# Editing a nanobody against a Diabrotica saposin B-type protein

The surface covered by the binder was mostly helical, with contributions from loops, and mixed leucines and phenylalanine with polar and acidic side chains. It belonged to a saposin B-type domain-containing protein from Diabrotica balteata. All structures and binding effects here were predicted by computation, and none was measured.

Target sequence: MKTTLFLAVLACVGLTVYGQKNDFFCDTCVSFATAIQNFVKEEIPLDQVEKDAQALCDLLPGDLKTFCEKDLLPEVEKIYNAVSSTSPQEICQDLELC

Starting nanobody (VHH): QVQLQESGGGLVQSGGSLRLSCAASRNISSFPGVGWYRQAPGNQRELVASITSNGLTFYVDSVKGRFTISRDIAENTVYLQMNSLNPEDTAVYYCKGLLIPGRRLREYWGKGTQVTVSS

Folding the sequences together gives this model.
């Protein structure tokens, strides 16, 4: 009873937050992957992209900055290697952020 | 060398509008991002709005619905349209550009433009 009530409350809050966060998180992921795609087009090597990517997160307010730092920065290498053959939108779908 | 120059600040009455400009000396179509920041006396410089290379815009809550960031690629300029200004918007406004002038992303700041909102 108490556990079911707790899960039901979290699910309702989670659905509202997930829906709103997923929309913004998806858009943020696509912008991030697009910026990395541009780095690859400019022939910036991976190790430099890893150093530079924090600046992309610094342009985001509040929770989006935190999401970028915690969920996107660790994926830089995966995104970097994927953008030559996979669109930013598809990459973010594969990351389950779209 | 990359240069960012803000303009459009000034004195305006509460409820009024201003349009800030951030002109870049290089093509902004490849900028990973541009942000507007502001700093009131005694406060930290804070993000106000930003626009990314794919045109997605972000705003802090205190300015949503009142401020609009945009860009004009042909003029190499990013704008901040500020409507319904109130005295709490009084600050020096700075633009920050993320640019790739070589094989490295770099941050560039303008010198700032003063916005003063009288009651």
């Amino acid at each position: 009873m108490k556990t079911t009530l707790f899960l039901a409350v979290l699910a309702c809050v989670g659905l509202t937050v997930y829906g709103q966060k997923n929309d913004f998180f998806c858009d943020t992921c696509v912008s991030f992957a697009t910026a990395i795609q541009n780095f690859v087009k400019e022939e910036i090597p991976l190790d430099q992209v890893e150093k530079d990517a924090q600046a992309l997160c610094d342009l985001l307010p509040g929770d989006l900055k935190t999401f970028c730092e915690k969920d996107l920065l660790p994926e830089v290498e995966k995104i970097y290697n994927a953008v030559s053959s996979t669109s930013p939108q598809e990459i973010c779908q594969d990351l389950e952020l779209c | 060398q990359v240069q960012l120059q803000e303009s459009g600040g000034g004195l305006v009455q509460s409820g009024g509008s201003l349009r800030l400009s951030c002109a870049a000396s290089r093509n902004i179509s490849s900028f990973p991002g541009v942000g507007w920041y502001r700093q009131a006396p005694g406060n930290q410089r804070e993000l106000v709005a930003s626009i990314t290379s794919n045109g997605l815009t972000f705003y802090v809550d205190s300015v949503k619905g009142r401020f609009t960031i945009s860009r004009d690629i042909a003029e190499n300029t990013v704008y901040l349209q500020m409507n319904s200004l109130n005295p709490e918007d009084t600050a020096v406004y700075y633009c920050k550009g993320l640019l790739i002038p070589g094989r490295r992303l770099r941050e560039y700041w303008g010198k700032g433009t003063q916005v003063t909102v009288s009651s």

Residues are numbered sequentially along each chain, with no antibody numbering scheme. Edits always refer to the binder.

## Step 1: Tyr59 to Trp

Modelled with the target, the Tyr59 to Trp variant seemed a stronger binder than the start. In CDR2, the tyrosine had only grazed target Pro61, whereas the tryptophan packed on target Phe24, a plausible aromatic partner. The edit was kept.

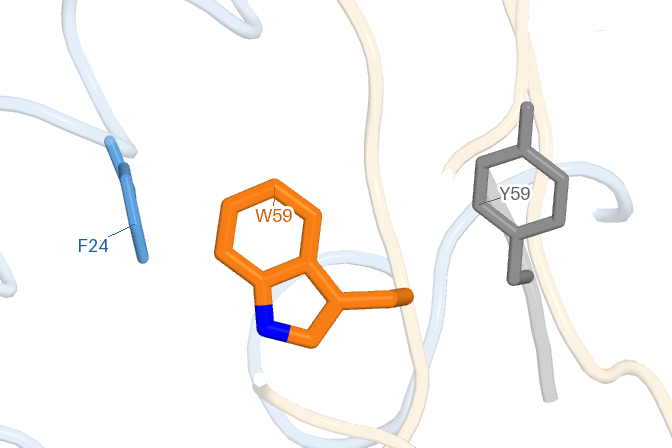
Tyr59 to Trp beside target Phe24, with the old side chain gray, the new one orange and target residues blue. Throughout, dashed lines are the polar contacts of just the one model drawn; the text goes by what most predictions agree on, which may be fewer bonds.

## Step 2: Ile100 to Pro

Changing Ile100 to Pro severely impaired predicted binding. This CDR3 isoleucine had rested on target Phe39 and Ile44, and proline made no lasting contact. Binder Pro32 picked up target Leu56, but binder Thr52 lost its hydrogen bond to target Ser31. Proline probably removed useful hydrophobic packing and may also have distorted the loop. Ile100 stayed.

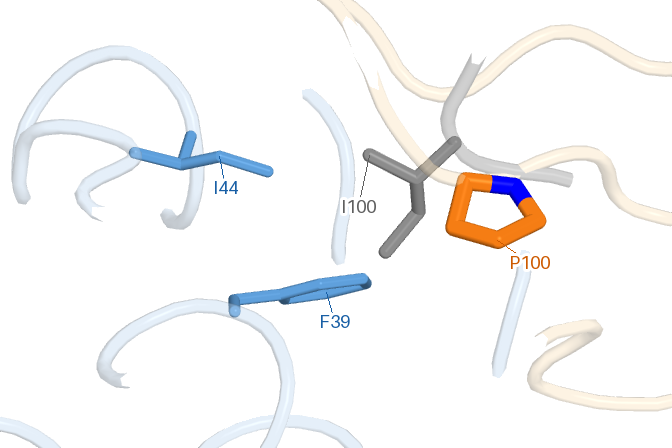
Ile100 to Pro with target Phe39 and Ile44.

## Step 3: Pro101 to Leu and Arg103 to Lys

For Pro101 to Leu with Arg103 to Lys, both in CDR3, the prediction was a gain of affinity. Neither residue at 101 held on to the target. Arg103 had formed a salt bridge with target Glu43, while the lysine hydrogen-bonded to the backbone of target Glu42, and binder Ile100 added contact with target Asn38. The credit could not be divided, and both edits were carried forward.

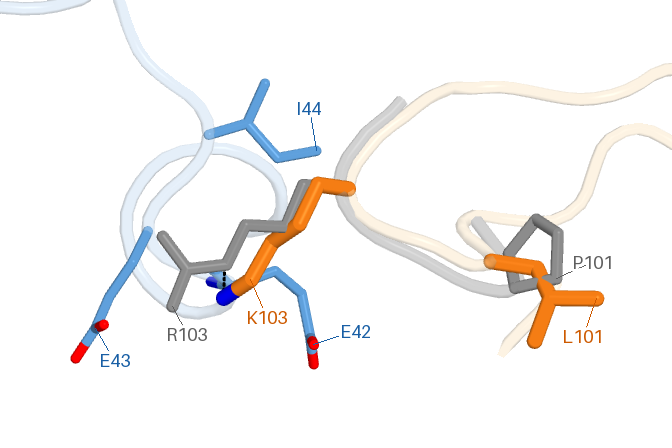
Pro101 to Leu and Arg103 to Lys near target Glu42, Glu43 and Ile44.

## Step 4: Ser50 to Tyr and Ile100 to Glu

The variant with Ser50 to Tyr and Ile100 to Glu was predicted to have much lower affinity, and it could not be placed reliably on the target. Ser50, in CDR2, had lain against target Leu59 and hydrogen-bonded to its backbone. Ile100 had touched target Asn38, Phe39 and Glu42. Crowding by tyrosine or an acid beside Glu42 could each have been responsible. Both edits were dropped.

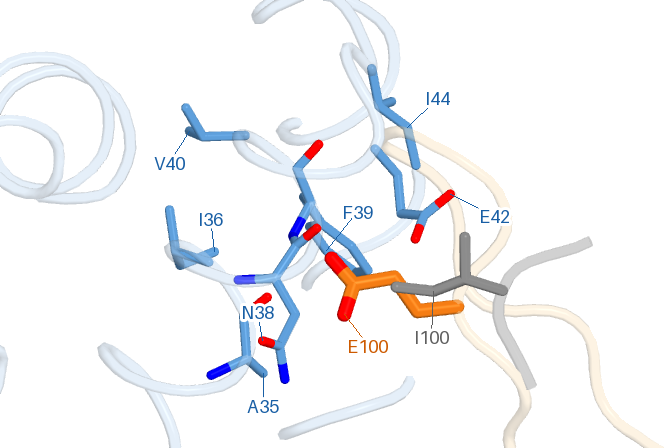
Ile100 to Glu, laid onto the earlier design's pose, near target Asn38, Phe39, Glu42 and Ile44.

## Step 5: Gly33 to Ala and Asn54 to Asp

The computed effect of Gly33 to Ala with Asn54 to Asp was negative. Position 33, in CDR1, only brushed target Leu59 either way. In CDR2, Asp54 kept the hydrogen bond to target Ser31 and also packed against it, but binder Thr52 lost its own bond to that serine. That loss, or extra negative charge facing an acidic surface, may have mattered. Neither edit was kept.

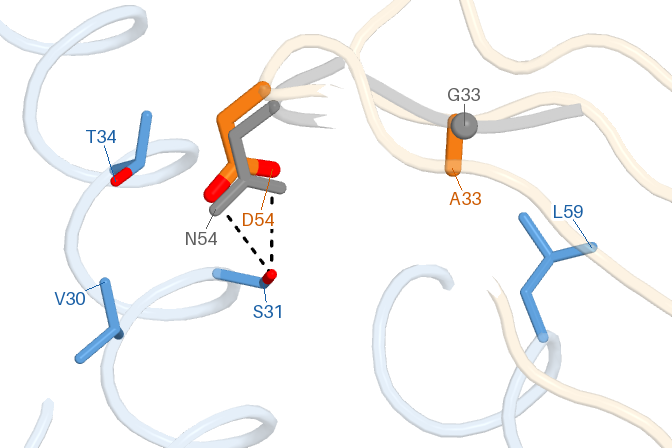
Gly33 to Ala and Asn54 to Asp with target Ser31, Thr34 and Leu59.

## Step 6: Leu105 to Val

The binder bearing Leu105 to Val was predicted to engage the target more tightly than the best design so far. The CDR3 valine retained the packing on target Phe39 and Asp52 and the backbone hydrogen bond to Asp52, but no longer reached target Leu56. Binder Pro32 gained contact with Phe39, while binder Ile100 left target Asn38. The shorter side chain perhaps let the loops settle around Phe39. Val105 was adopted.

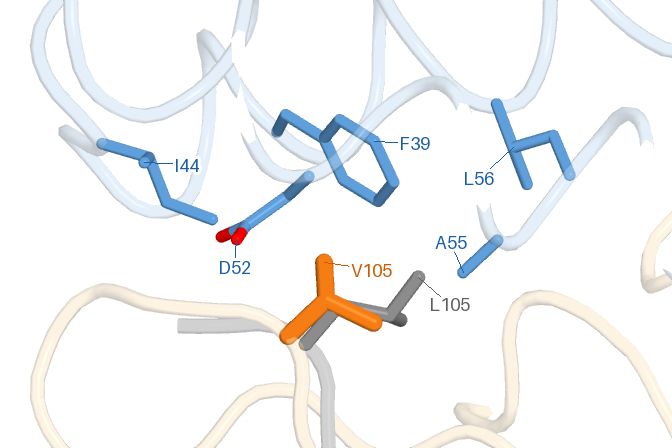
Leu105 to Val with target Phe39, Asp52 and Leu56.

## Step 7: Glu107 to Leu

In the model, the Glu107 to Leu variant appeared a far weaker binder. The CDR3 glutamate had sat close to the like charge of target Asp58, and the leucine merely skimmed target Ala55. Removing a repulsion would normally be expected to help, so the contacts did not explain this result. Glu107 remained.

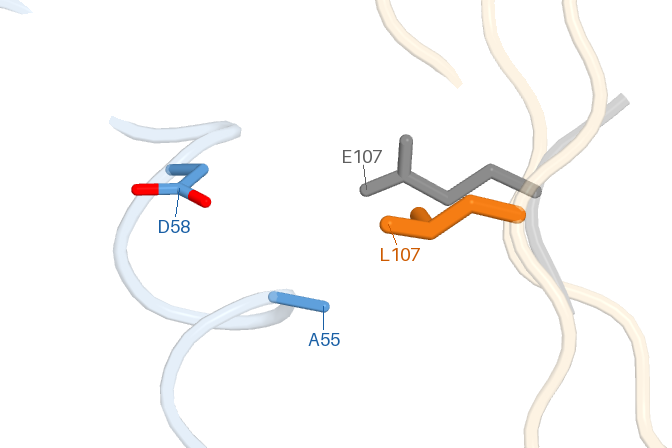
Glu107 to Leu near target Ala55 and Asp58.

## Step 8: Thr52 to Phe

Replacing Thr52 with Phe enhanced predicted binding. The CDR2 threonine had touched and hydrogen-bonded to target Ser31. Phenylalanine gave up the bond but lay against target Ser31, Leu56, Leu59 and Leu60, suggesting that covering the leucines was worth more. Binder Tyr37, Ser53 and Phe58 also gained contacts, with target Leu59, Asn38 and Asp27 respectively. Phe52 was carried forward.

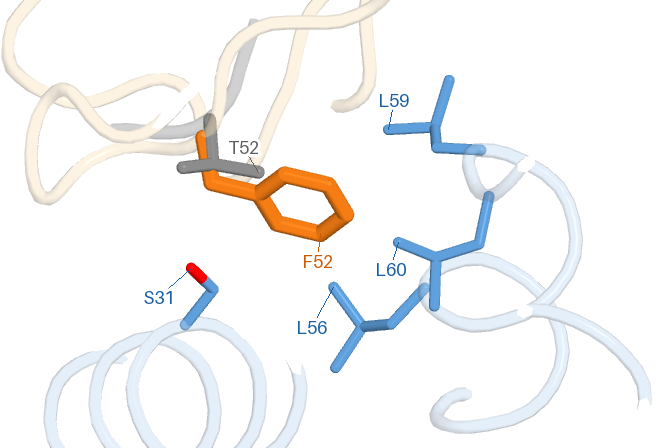
Thr52 to Phe with target Ser31, Leu56, Leu59 and Leu60.

## Step 9: Phe52 to Gly

Phe52 to Gly brought a predicted loss of affinity. Glycine left the three target leucines and scarcely reached target Ser31, which also lost its hydrogen bond from binder Asn54. New packing of binder Lys96 on target Leu59 apparently did not make up for the missing ring. Phe52 stayed.

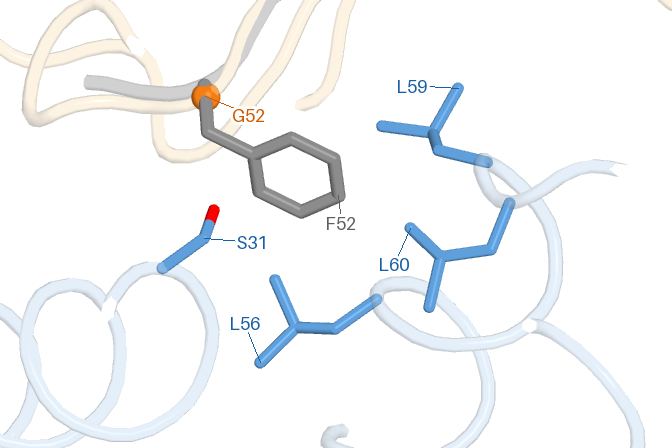
Phe52 to Gly with target Ser31, Leu56, Leu59 and Leu60.

## Step 10: Gly35 to Glu and Ser50 to Asp

Gly35 to Glu with Ser50 to Asp was classed by the model as strongly affinity-lowering, and no dependable complex emerged. Gly35, in CDR1, had lightly touched target Leu59, the residue held by Ser50. Two acids near that leucine and target Asp58 probably suited the site poorly, though their effects were not separated. Both were discarded.

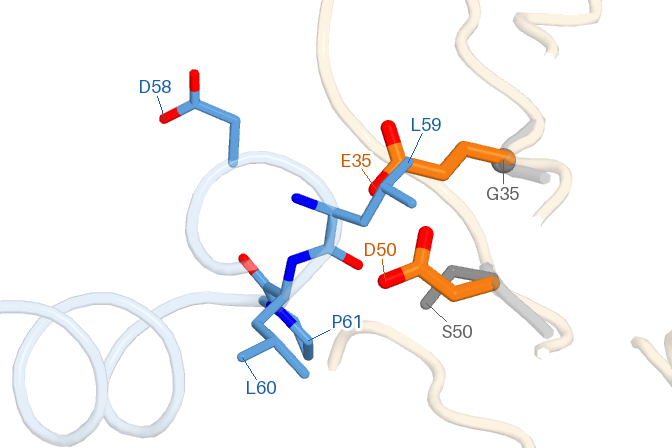
Gly35 to Glu and Ser50 to Asp, laid onto the earlier design's pose, near target Asp58, Leu59, Leu60 and Pro61.

## Step 11: Ser53 to Asn

The predicted effect of Ser53 to Asn was about neutral. The CDR2 serine's hydrogen bond to target Asn38 gave way to a glancing contact, suggesting that the bond contributed little. Ser53 was retained.

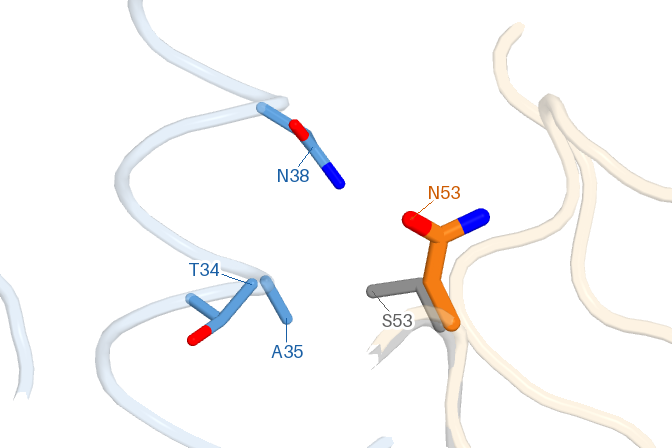
Ser53 to Asn near target Thr34, Ala35 and Asn38.

## Step 12: Trp59 to Tyr

With Trp59 returned to Tyr, the binder was expected to hold the target about as tightly as the best design so far. Packing on target Phe24 reverted to a faint touch on target Pro61. The advantage seen in step 1 was therefore uncertain, or depended on the surrounding residues. Trp59 stayed.

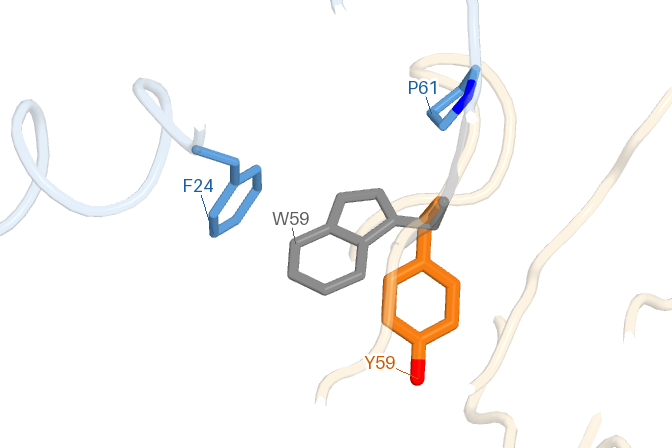
Trp59 to Tyr with target Phe24 and Pro61.

## Step 13: Lys103 to Leu

The modelled Lys103 to Leu variant seemed little different as a binder. By this stage the lysine packed on target Glu43 and formed a salt bridge with it. Leucine only brushed target Glu42 through Pro45 and Gln48, so the charge pair appeared dispensable. Lys103 was kept.

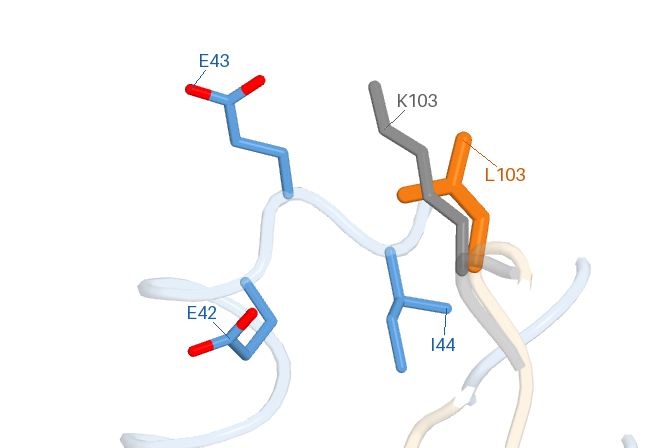
Lys103 to Leu near target Glu42, Glu43 and Ile44.

## Step 14: Ser50 to Phe

Changing Ser50 to Phe greatly impaired predicted binding and left no trustworthy pose. A ring cannot reproduce the serine's hydrogen bond to the backbone of target Leu59, and it probably did not fit. Together with the tyrosine and aspartate variants, this single edit pointed to a need for a small, uncharged polar side chain. Ser50 remained.

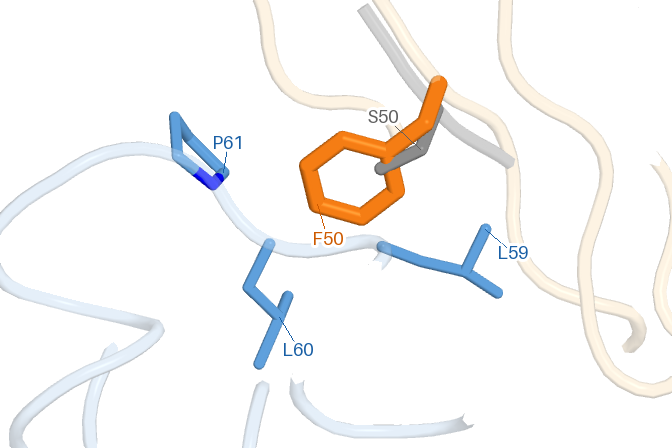
Ser50 to Phe with target Leu59, Leu60 and Pro61.

## Step 15: Phe58 to Asn and Val105 to Ile

The prediction for Phe58 to Asn with Val105 to Ile was a loss of affinity. Phe58, in CDR2, had spanned target Asp27, Thr28, Ser31, Leu60, Pro61 and Leu64, but asparagine reached only Pro61. Ile105 preserved the valine's contacts. Elsewhere, binder Leu56 gained target Ser31 and binder Arg104 formed a salt bridge with target Asp52, while binder Tyr37 lost its packing on target Leu59 and binder Ser53 its hydrogen bond. The missing ring was the likelier cause, although it was not tested alone. Both edits were dropped.

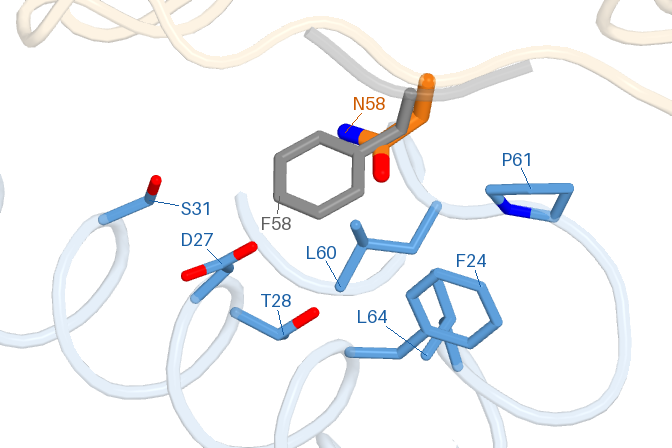
Phe58 to Asn with target Asp27, Thr28, Ser31, Leu60, Pro61 and Leu64.

## Step 16: Phe52 to Gln

Phe52 to Gln was predicted to lower affinity. Glutamine packed on target Ser31 but on none of the leucines. Binder Ser53 also lost its bond to target Asn38, and binder Phe58 its contact with Ser31. As with threonine and glycine, the shortfall seemed to be hydrophobic coverage. Phe52 stayed.

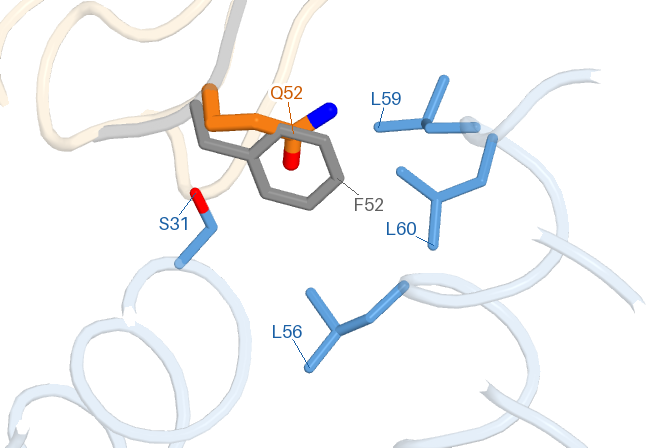
Phe52 to Gln with target Ser31, Leu56, Leu59 and Leu60.

## Step 17: Ser53 to Gly and Phe58 to Tyr

The computed effect of Ser53 to Gly with Phe58 to Tyr was roughly neutral. Glycine lost the bond to target Asn38. Tyrosine still covered target Leu60, Pro61 and Leu64, and hydrogen-bonded to target Ser31 and the backbone of target Asp27. Binder Arg104 gained a salt bridge with target Asp52, while binder Tyr37 stopped packing on target Leu59. Either ring seemed acceptable at 58, though gains and losses may have cancelled. Neither edit was adopted.

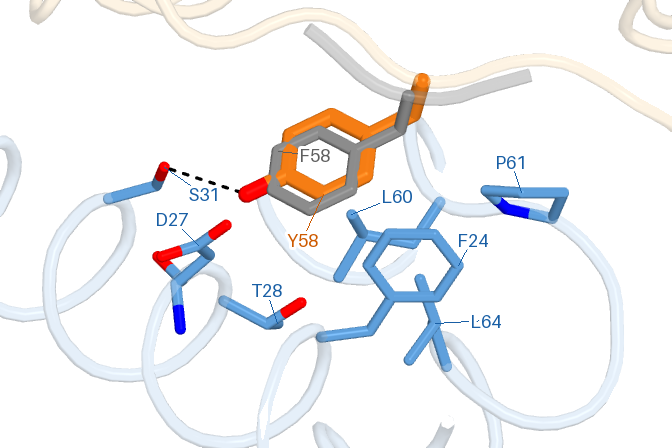
Phe58 to Tyr with target Asp27, Ser31, Leu60, Pro61 and Leu64.

## The final design

The best design came from step 8 and carried Thr52 to Phe, Tyr59 to Trp, Pro101 to Leu, Arg103 to Lys and Leu105 to Val. It was predicted to bind far better than the start, with a confidently modelled interface.

Final sequence: QVQLQESGGGLVQSGGSLRLSCAASRNISSFPGVGWYRQAPGNQRELVASIFSNGLTFWVDSVKGRFTISRDIAENTVYLQMNSLNPEDTAVYYCKGLLILGKRVREYWGKGTQVTVSS

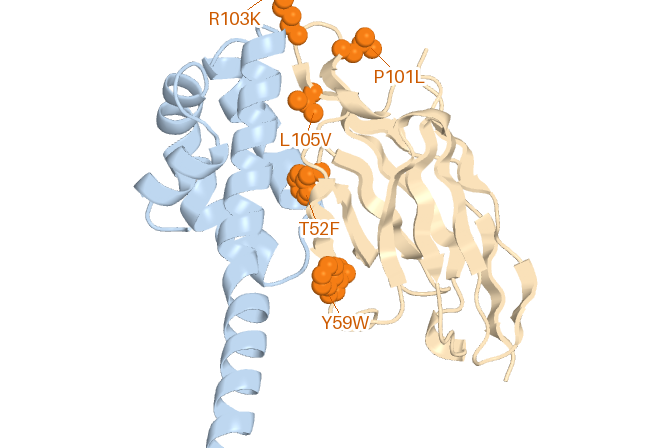
The whole final complex, with the target pale blue, the binder pale orange and side chains that differ from the start as orange spheres.

## What this target wants from a binder

The predictions favored hydrophobic coverage of two target patches. On the first, running from Leu56 to Leu64, they favored phenylalanine at binder position 52, an aromatic ring at 58 and a small serine at 50 bonding to the backbone of target Leu59. Binder Tyr37, Leu47 and Leu98 also lined this patch but were never varied. On the second, around target Phe39 and Ile44, they favored isoleucine at binder position 100 and valine over leucine at 105.

Binder positions 53, 59 and 103 appeared tolerant, while Glu107 was favored over leucine for reasons the contacts did not reveal. The predictions argued against a ring at 50, proline at 100, and glycine or polar side chains at 52. Every variant that added an acid also fared worse, though each carried more than one edit.